# Mutations in an antibody Fv against a bacterial pyrophosphokinase

The target was 2-amino-4-hydroxy-6-hydroxymethyldihydropteridine pyrophosphokinase from Bacteroides graminisolvens.

Target sequence: MNTCIICLGSNDGREQNLQLARERLTEIYPSVRFSEAYLTAAEGLQNPSPFLNQVAVVHTRQTAHEVRATLKELEREAGRLPAHKQLEVIKLDADLLQFNDRVLKPADMQRSYVQRGMAQVMTNE

Starting Fv, numbered sequentially along each chain: VH: QITLKESGPTLVKPTQTLTLTCTFSGFSMSDDAQVVSWIRQPPGKALEWLASIANNDRNGYNPSLKSRLTVTKDTSKNQVVLTMTNMDPVDTATYYCARATLTYLGYWGQGTLVTVSS VL: DIQMTQSPSSLSTSVGDRVTITCRASQDIINDLAWYQQKPGKAPKLLIYDASSLESGVASRFSGSGSGTDFTFTISSLQPEDVATYFCQQEWRKVPTFGQGTKLEIK

Co-folded model of the target and the binder:
Amino acid sequence: MNTCIICLGSNDGREQNLQLARERLTEIYPSVRFSEAYLTAAEGLQNPSPFLNQVAVVHTRQTAHEVRATLKELEREAGRLPAHKQLEVIKLDADLLQFNDRVLKPADMQRSYVQRGMAQVMTNE
Amino acid sequence: QITLKESGPTLVKPTQTLTLTCTFSGFSMSDDAQVVSWIRQPPGKALEWLASIANNDRNGYNPSLKSRLTVTKDTSKNQVVLTMTNMDPVDTATYYCARATLTYLGYWGQGTLVTVSS
Amino acid sequence: DIQMTQSPSSLSTSVGDRVTITCRASQDIINDLAWYQQKPGKAPKLLIYDASSLESGVASRFSGSGSGTDFTFTISSLQPEDVATYFCQQEWRKVPTFGQGTKLEIK
């Protein structure tokens, strides 16, 4: 079983899209646990809309590549179009941050809301 | 049926400002899922993304060209307008507008060739 | 920006032959890759999205495969109407970037 740390984020339809993501991840990964959601300011973007973020932990036999593919499909279900990236409109980001002991997105892992979310979901590991 | 058509000048002198209009039908920019993009193709070269716009005037620009580009829309006329300042002969290209779908740029206009020369 | 490198730059082959074109991304893009066909004087036409998914209305002789950084586009049996330039495109980052194209001709 592989342990995956996932960060969900949205700056457009924030509550609705994170709710969709939680429901779909629960269907796909019965072991999933979620942190509280955290509102944060946008950084380094022209679009000032704030993000709502939430950390999830899942356990799965999937490889890292398969998890990323599943998360990409989830983003599409939230109505994400490729062109939305160009507008800095994020209906849903579902990022694989860590796979087992491998940190895939070190800068994201250092964010305070990620660290707080991980503390909430990793207590029973 | 979704269609898009580019219009504007075909010849521009160096330093002038180019203004192109994309007129479309079969969808409305009042829907927040609708994204229109401008892409250009210099003769014999790769496509290059310029700008995108959605409802509520959310827009994005290619960072390498951002200072020269403005994209706006007129939802009542089903139009998107691209403005590009300080044109140079290297900007000679076919300019396309396209509508994004779930699979990216699924609907394209026919394109308009813009030549920049003295 | 993510660089997309296609190979070969041009290809001449016979009707009925299998055609293979490759595309390499400068970084891992998982499967965020599209393939387009462009005939002279025409806009690009989307054939393949998500590396391997066939766009609606596209003939089944076209296919795509690969993941990560290395991707392959295949025409199983070349037809005369397939003479065109083919481009890959990444959808992974804000700035979409395109391969330089592969010009396909019939002998």
């Amino acid at each position: 079983m592989n342990t995956c740390i996932i960060c969900l984020g949205s700056n457009d339809g924030r509550e609705q899209n994170l709710q969709l993501a939680r429901e779909r991840l629960t269907e796909i990964y019965p072991s999933v646990r979620f942190s509280e959601a955290y509102l944060t300011a946008a950084e380094g973007l022209q679009n000032p809309s704030p993000f709502l973020n939430q950390v999830a932990v899942v356990h799965t036999r999937q490889t890292a590549h398969e998890v990323r593919a599943t998360l990409k499909e989830l983003e599409r279900e939230a109505g994400r179009l490729p062109a939305h990236k160009q507008l800095e409109v994020i209906k849903l980001d579902a990022d694989l941050l860590q796979f087992n002991d491998r940190v895939l997105k070190p800068a994201d892992m250092q964010r305070s809301y990620v660290q707080r979310g991980m503390a909430q979901v990793m207590t029973n590991e | 049926q979704i269609t898009l058509k580019e219009s504007g000048p075909t010849l521009v002198k160096p330093t002038q400002t180019l203004t192109l209009t994309c007129t479309f039908s079969g969808f409305s920019m009042s829907d927040d899922a609708q994204v229109v993009s401008w892409i250009r193709q210099p003769p014999g070269k790769a496509l290059e993304w310029l700008a995108s716009i959605a409802n509520n005037d959310r827009n994005g620009y290619n960072p390498s060209l951002k200072s020269r580009l403005t994209v706006t829309k007129d939802t009542s006329k089903n139009q998107v307008v691209l403005t590009m300042t300080n044109m140079d002969p290297v900007d000679t290209a076919t300019y396309y507008c396209a509508r994004a779908t779930l699979t990216y740029l699924g609907y394209w206009g026919q394109g308009t060739l813009v030549t920049v020369s003295s | 920006d993510i660089q997309m490198t296609q190979s070969p730059s041009s290809l001449s082959t016979s009707v009925g032959d299998r055609v293979t074109i490759t595309c390499r991304a400068s970084q891992d893009i998982i499967n965020d890759l599209a393939w387009y066909q462009q005939k002279p004087g025409k806009a690009p036409k989307l054939l393949i999205y998500d590396a391997s998914s066939l766009e609606s209305g596209v003939a089944s002789r076209f296919s795509g495969s690969g993941s990560g950084t290395d991707f392959t586009f295949t025409i199983s049996s070349l037809q005369p109407e397939d003479v065109a330039t083919y481009f890959c495109q990444q959808e992974w980052r804000k700035v979409p970037t395109f391969g330089q194209g592969t010009k396909l001709e019939i002998k």

Every structure and every gain, loss or neutral effect described here was computed rather than measured.

## Design 1: VL p.Asp32Lys

Reversing a charge in CDR-L1 with VL p.Asp32Lys ranked worse than the starting Fv, which remained the baseline, the best design so far. Neither version could be placed reliably on the target, so contacts could not explain the result.

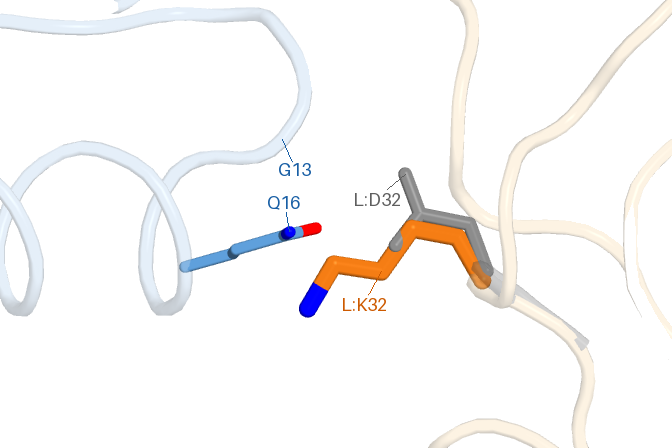
VL p.Asp32Lys near target Gly13 and Gln16, with the old binder laid onto the new pose, the old side chain gray, the new one orange and target residues blue. In every panel, a dashed line is a polar contact in that particular model; the text follows the consensus of the predictions, so the two can differ.

## Design 2: VH p.Ala33Asn

The CDR-H1 mutation VH p.Ala33Asn was predicted to be beneficial and was carried forward. The complex could now be modelled with confidence. VH Asn33 hydrogen-bonded to target His84 and the backbone of Gly79, and rested against Gly79 and Leu81. An amide offers hydrogen bonds that alanine's methyl group cannot, which probably helped settle the Fv in one orientation.

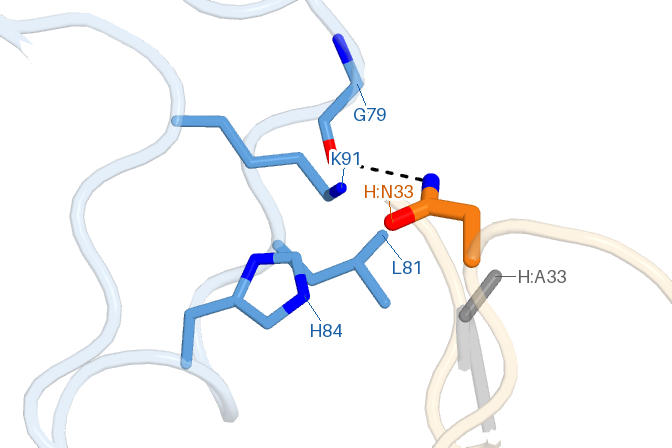
VH p.Ala33Asn with target Gly79, Leu81, His84 and Lys91.

## Design 3: VH p.Arg58Ile

In CDR-H2, VH p.Arg58Ile ranked worse and was discarded. Arginine had lain against target Asn47 and Val89 and hydrogen-bonded to the backbone of Leu87. Isoleucine made only nonpolar contact with Leu87 and Val89, and the hydrogen bond between VH Trp49 and target Gln86 also disappeared. A short, branched side chain apparently could not replace arginine's reach and polar tip.

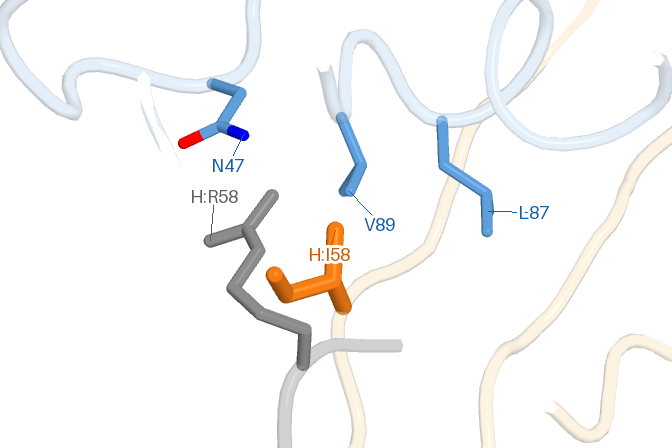
VH p.Arg58Ile with target Asn47, Leu87 and Val89.

## Design 4: VH p.Ala54Leu + VL p.Asn31Asp

Together, VH p.Ala54Leu + VL p.Asn31Asp ranked better and became the baseline. At VL position 31, a hydrogen bond to target Lys72 gave way to salt bridges with Arg68 and Lys72, as suits a carboxylate facing a basic patch. VH Ala54 had grazed target Leu87, and the larger leucine extended this light contact to His84 and Val89.

Elsewhere, VH Arg58 settled against target Leu87, while VH Asn33 lost its packing against Gly79. Charge pairing was a plausible source of the gain, but neither mutation was tested alone.

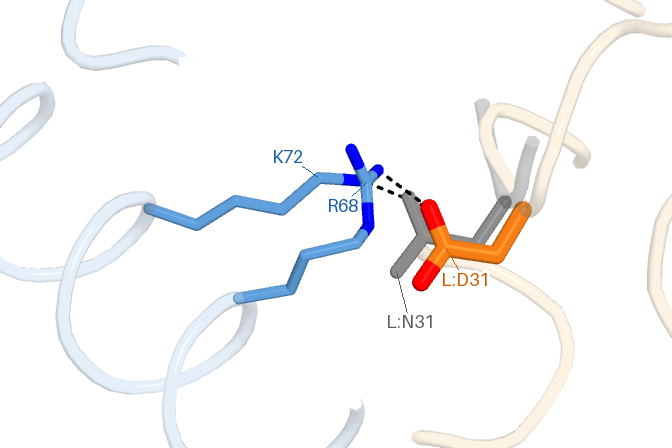
VL p.Asn31Asp with target Arg68 and Lys72, the old binder superimposed on the new pose.

## Design 5: VH p.Tyr104Gly

Removing a CDR-H3 side chain through VH p.Tyr104Gly was predicted to be beneficial, and the mutation was kept. Tyrosine had leaned on target Pro82, which glycine scarcely reached, and VL Asp32 lost its salt bridge to target Arg68. In exchange, VH Ser52, Arg58 and Leu102 gained close contact with target Leu87, Val89 and Gly79, respectively. Losing the bulky ring, or gaining backbone flexibility, may have let the surrounding loops fit more closely.

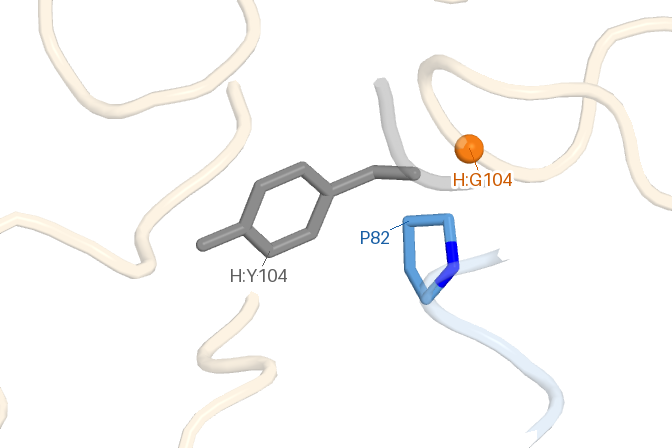
VH p.Tyr104Gly with target Pro82.

## Design 6: VH p.Arg58Leu

VH p.Arg58Leu was predicted to be deleterious, so the baseline stood. Leucine still met target Asn47 and Val89, but lacked arginine's hydrogen bond to Asn47 and its contact with Leu87. Packing was also lost between VH Ser52 and target Leu87, and between VL Lys94 and target Lys85. As with isoleucine, hydrophobic contact alone seemed insufficient here.

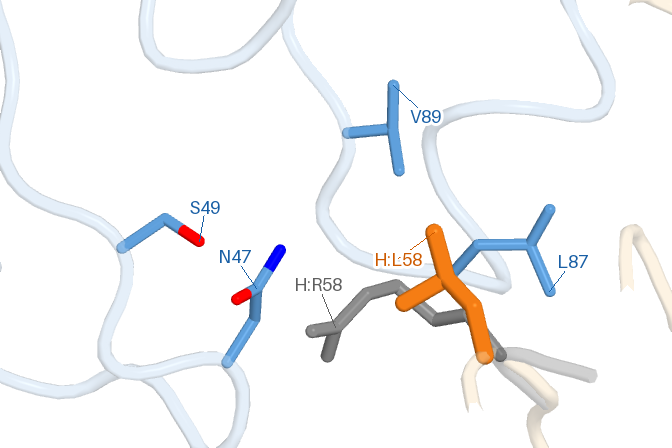
VH p.Arg58Leu with target Asn47, Ser49, Leu87 and Val89.

## Design 7: VL p.Glu91Thr

The CDR-L3 mutation VL p.Glu91Thr was predicted to be neutral and was not retained. Both residues sat against target Pro82 and hydrogen-bonded through their own backbone to target Lys85, although VL Lys94 lost its contact with Lys85. A backbone bond can survive a change of side chain, which may explain the tolerance.

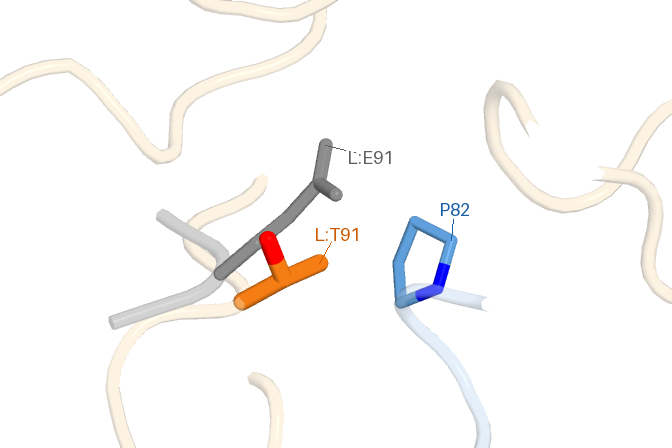
VL p.Glu91Thr with target Pro82.

## Design 8: VH p.Asn59Pro

With VH p.Asn59Pro, the Fv ranked about the same, leaving the baseline in place. Asparagine and proline each only brushed target Leu87. VH Leu54 gained firmer contact with Leu87 as VH Arg58 lost contact with Val89, shifts that may have offset each other.

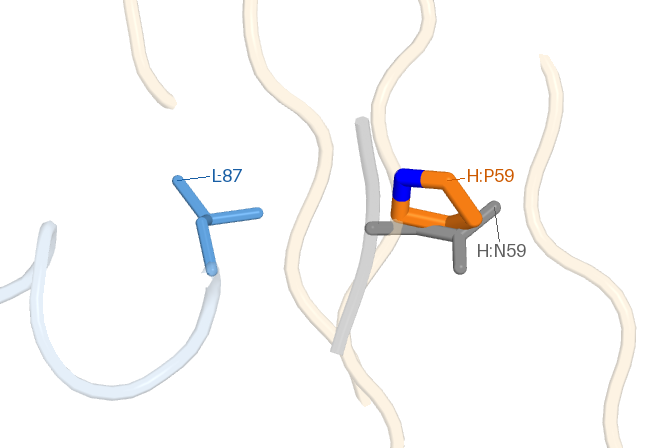
VH p.Asn59Pro with target Leu87.

## Design 9: VH p.Thr103Asp + VL p.Ile30Asp

The combination VH p.Thr103Asp + VL p.Ile30Asp ranked better, and both mutations were carried forward. VH Thr103 had hardly met target Pro82, whereas aspartate formed a salt bridge with Arg76, on a target helix. That arginine also gained a hydrogen bond to the backbone of VH Leu102 and gave up its salt bridge with VL Asp50.

VL Ile30 had rested against target Arg68, but its replacement found no stable partner. The contacts suggested that CDR-H3 engaged Arg76 better, although the effects of the two mutations could not be separated.

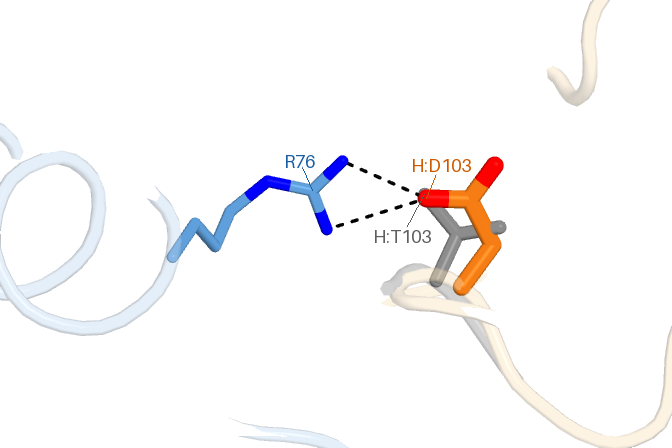
VH p.Thr103Asp with target Arg76.

## Design 10: VH p.Asn59Lys

VH p.Asn59Lys was predicted to be neutral, and the baseline was unchanged. Lysine, like asparagine, merely skimmed target Leu87. Together with the proline result, this suggested that the side chain contributed little to the interface.

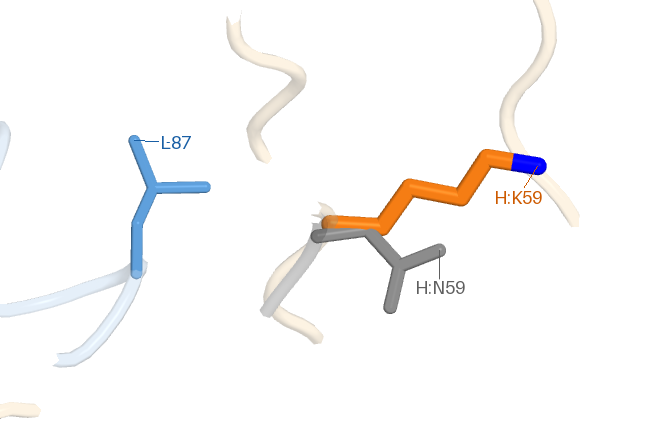
VH p.Asn59Lys with target Leu87.

## Design 11: VH p.Asn59Lys + VL p.Asp30Glu + VL p.Glu91Ser

Combining VH p.Asn59Lys + VL p.Asp30Glu + VL p.Glu91Ser was predicted to be beneficial, and all three entered the baseline. VL Glu30 formed a salt bridge with target Lys105 where aspartate had lacked a partner, perhaps because glutamate is one methylene longer. VH position 59 stayed at the margin of target Leu87. VL Ser91 kept only faint contact with target Pro82 and Lys85, losing the earlier packing and backbone hydrogen bond.

VH Leu54 closed against target Leu87, while VH Trp49 lost its hydrogen bond to Gln86 and VH Arg58 its contact with Val89. Since VH p.Asn59Lys had been neutral alone, the VL mutations probably mattered more, but neither was isolated.

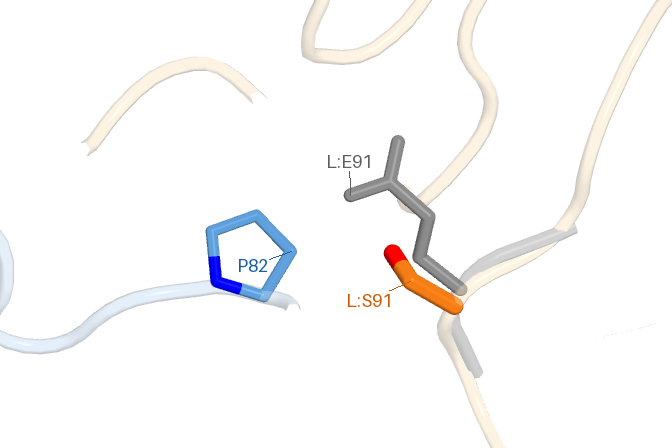
VL p.Glu91Ser with target Pro82.

## Design 12: VL p.Lys94Arg

The conservative mutation VL p.Lys94Arg ranked about level with the baseline and was not kept. Lysine had lain along target Gln86 and Glu88, forming a salt bridge with the latter. Arginine preserved the packing and extended it to Lys85, but the bridge was lost, as was the close fit of VH Leu54 against target Leu87. The broader contact may have balanced those losses.

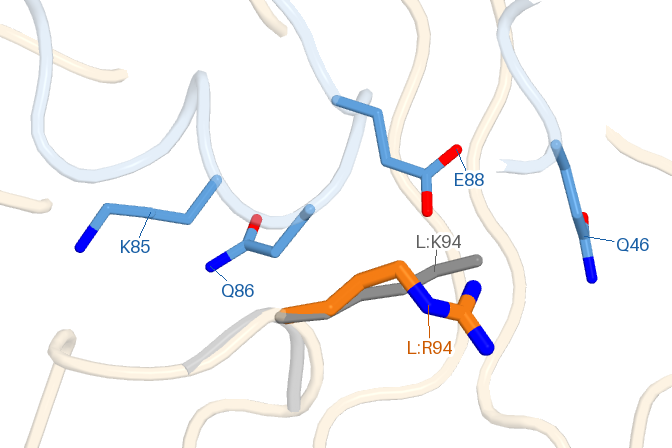
VL p.Lys94Arg with target Gln46, Lys85, Gln86 and Glu88.

## Design 13: VL p.Asp32Asn

Removing a charge with VL p.Asp32Asn was predicted to be neutral, and aspartate stayed in the baseline. A salt bridge to target Lys72 was replaced by a glancing contact with Arg80. VL Asp31 and Asp50 also paired with Lys72 in the baseline, which may have made this bridge dispensable.

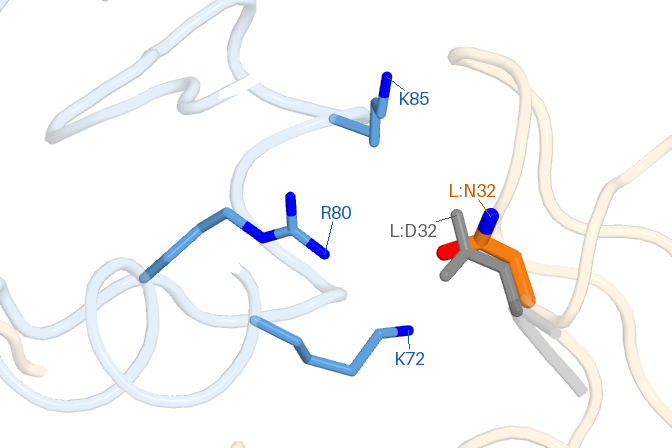
VL p.Asp32Asn with target Lys72, Arg80 and Lys85.

## Design 14: VL p.Trp92Tyr + VL p.Arg93Ser

The adjacent mutations VL p.Trp92Tyr + VL p.Arg93Ser ranked about the same as the baseline and were set aside. VL position 92 kept its backbone hydrogen bond to target Lys85, and position 93 touched that residue only lightly in either form. VH Leu54 loosened against target Leu87. Neither replaced side chain appeared to carry much of the interface.

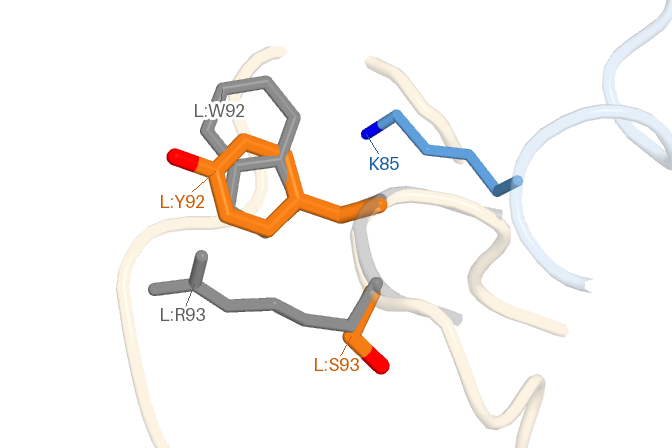
VL p.Trp92Tyr + VL p.Arg93Ser with target Lys85.

## Design 15: VH p.Asp32Glu + VH p.Arg58Ile + VH p.Ala100Ser

The design carrying VH p.Asp32Glu + VH p.Arg58Ile + VH p.Ala100Ser ranked far worse and was discarded. VH position 32 had no lasting target contact before or after, and position 100 remained marginally in touch with target Leu81 and Ala83. VH Ile58 met only target Val89, forfeiting arginine's hydrogen bond to Asn47 and its packing against Asn47 and Leu87.

VL Glu30 also lost its salt bridge to target Lys105, and VL Asp50 its packing against Lys72. Design 3 made the loss of arginine a likely contributor, but the other mutations may have deepened the decline.

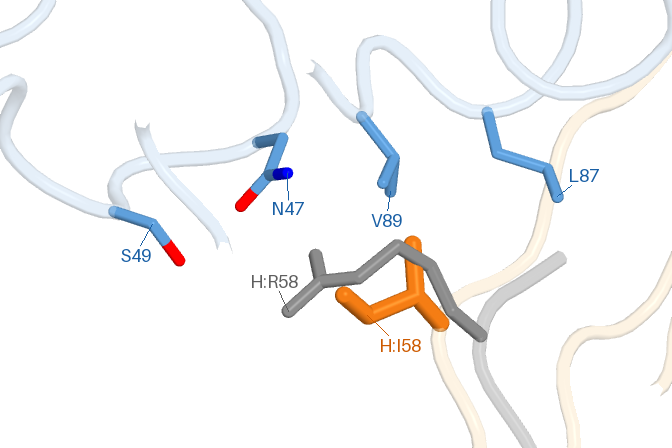
VH p.Arg58Ile with target Asn47, Ser49, Leu87 and Val89.

## Design 16: VH p.Arg58His + VL p.Glu30Tyr

The pair VH p.Arg58His + VL p.Glu30Tyr was predicted to be deleterious, and the baseline held. Histidine, though polar, is shorter than arginine, and it lay against target Val89 without the interactions with Asn47 and Leu87. Uncharged VL Tyr30 lost the salt bridge to target Lys105 and found no steady substitute. Either loss, or both, could have lowered the ranking.

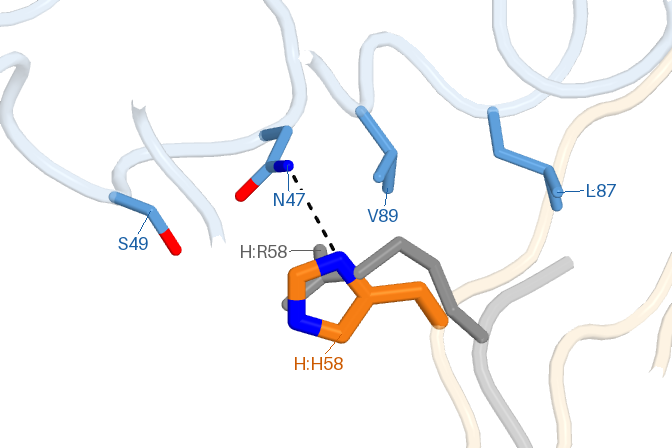
VH p.Arg58His with target Asn47, Ser49, Leu87 and Val89.

## The resulting Fv and the target's preferences

Design 11 was the best overall, ranking far better than the start, and its interface was predicted with confidence. Relative to the start, it carried p.Ala33Asn + p.Ala54Leu + p.Asn59Lys + p.Thr103Asp + p.Tyr104Gly in VH and p.Ile30Glu + p.Asn31Asp + p.Glu91Ser in VL.

Final sequence: VH: QITLKESGPTLVKPTQTLTLTCTFSGFSMSDDNQVVSWIRQPPGKALEWLASILNNDRKGYNPSLKSRLTVTKDTSKNQVVLTMTNMDPVDTATYYCARATLDGLGYWGQGTLVTVSS VL: DIQMTQSPSSLSTSVGDRVTITCRASQDIEDDLAWYQQKPGKAPKLLIYDASSLESGVASRFSGSGSGTDFTFTISSLQPEDVATYFCQQSWRKVPTFGQGTKLEIK

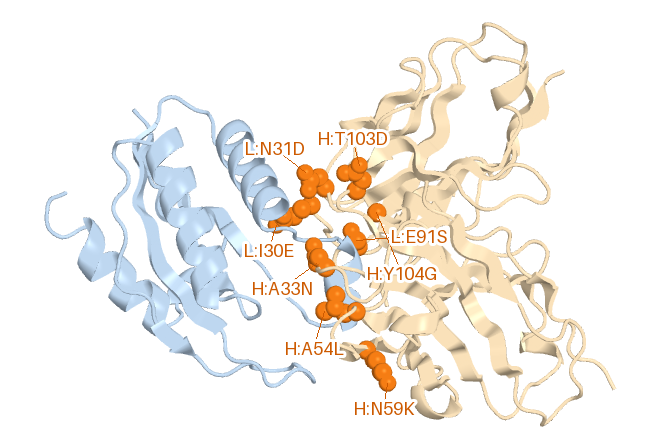
The whole final complex, with the target pale blue, the binder pale orange and side chains that differ from the start as orange spheres.

The predictions favored acidic side chains facing the target's basic residues: VH Asp103 at Arg76, VL Glu30 at Lys105, and VL Asp31 and Asp50 at Lys72. They also favored an amide at VH position 33, bonding to target Gly79 and His84, and a long, hydrogen-bonding arginine at VH position 58, spanning target Asn47 and Leu87. Nonpolar VH Val35, Leu54 and Leu102 covered the target's Leu81, Ala83 and Leu87 surface, while VH Trp49 and VL Lys94 and Pro96 met target Gln86.

VH position 59 and VL positions 91 to 94 tolerated the substitutions tried. The predictions argued against a bulky tyrosine in place of VH Gly104, against lysine at VL position 32 (tested only in the starting Fv), and most consistently against replacing VH Arg58, since every design that did so ranked worse.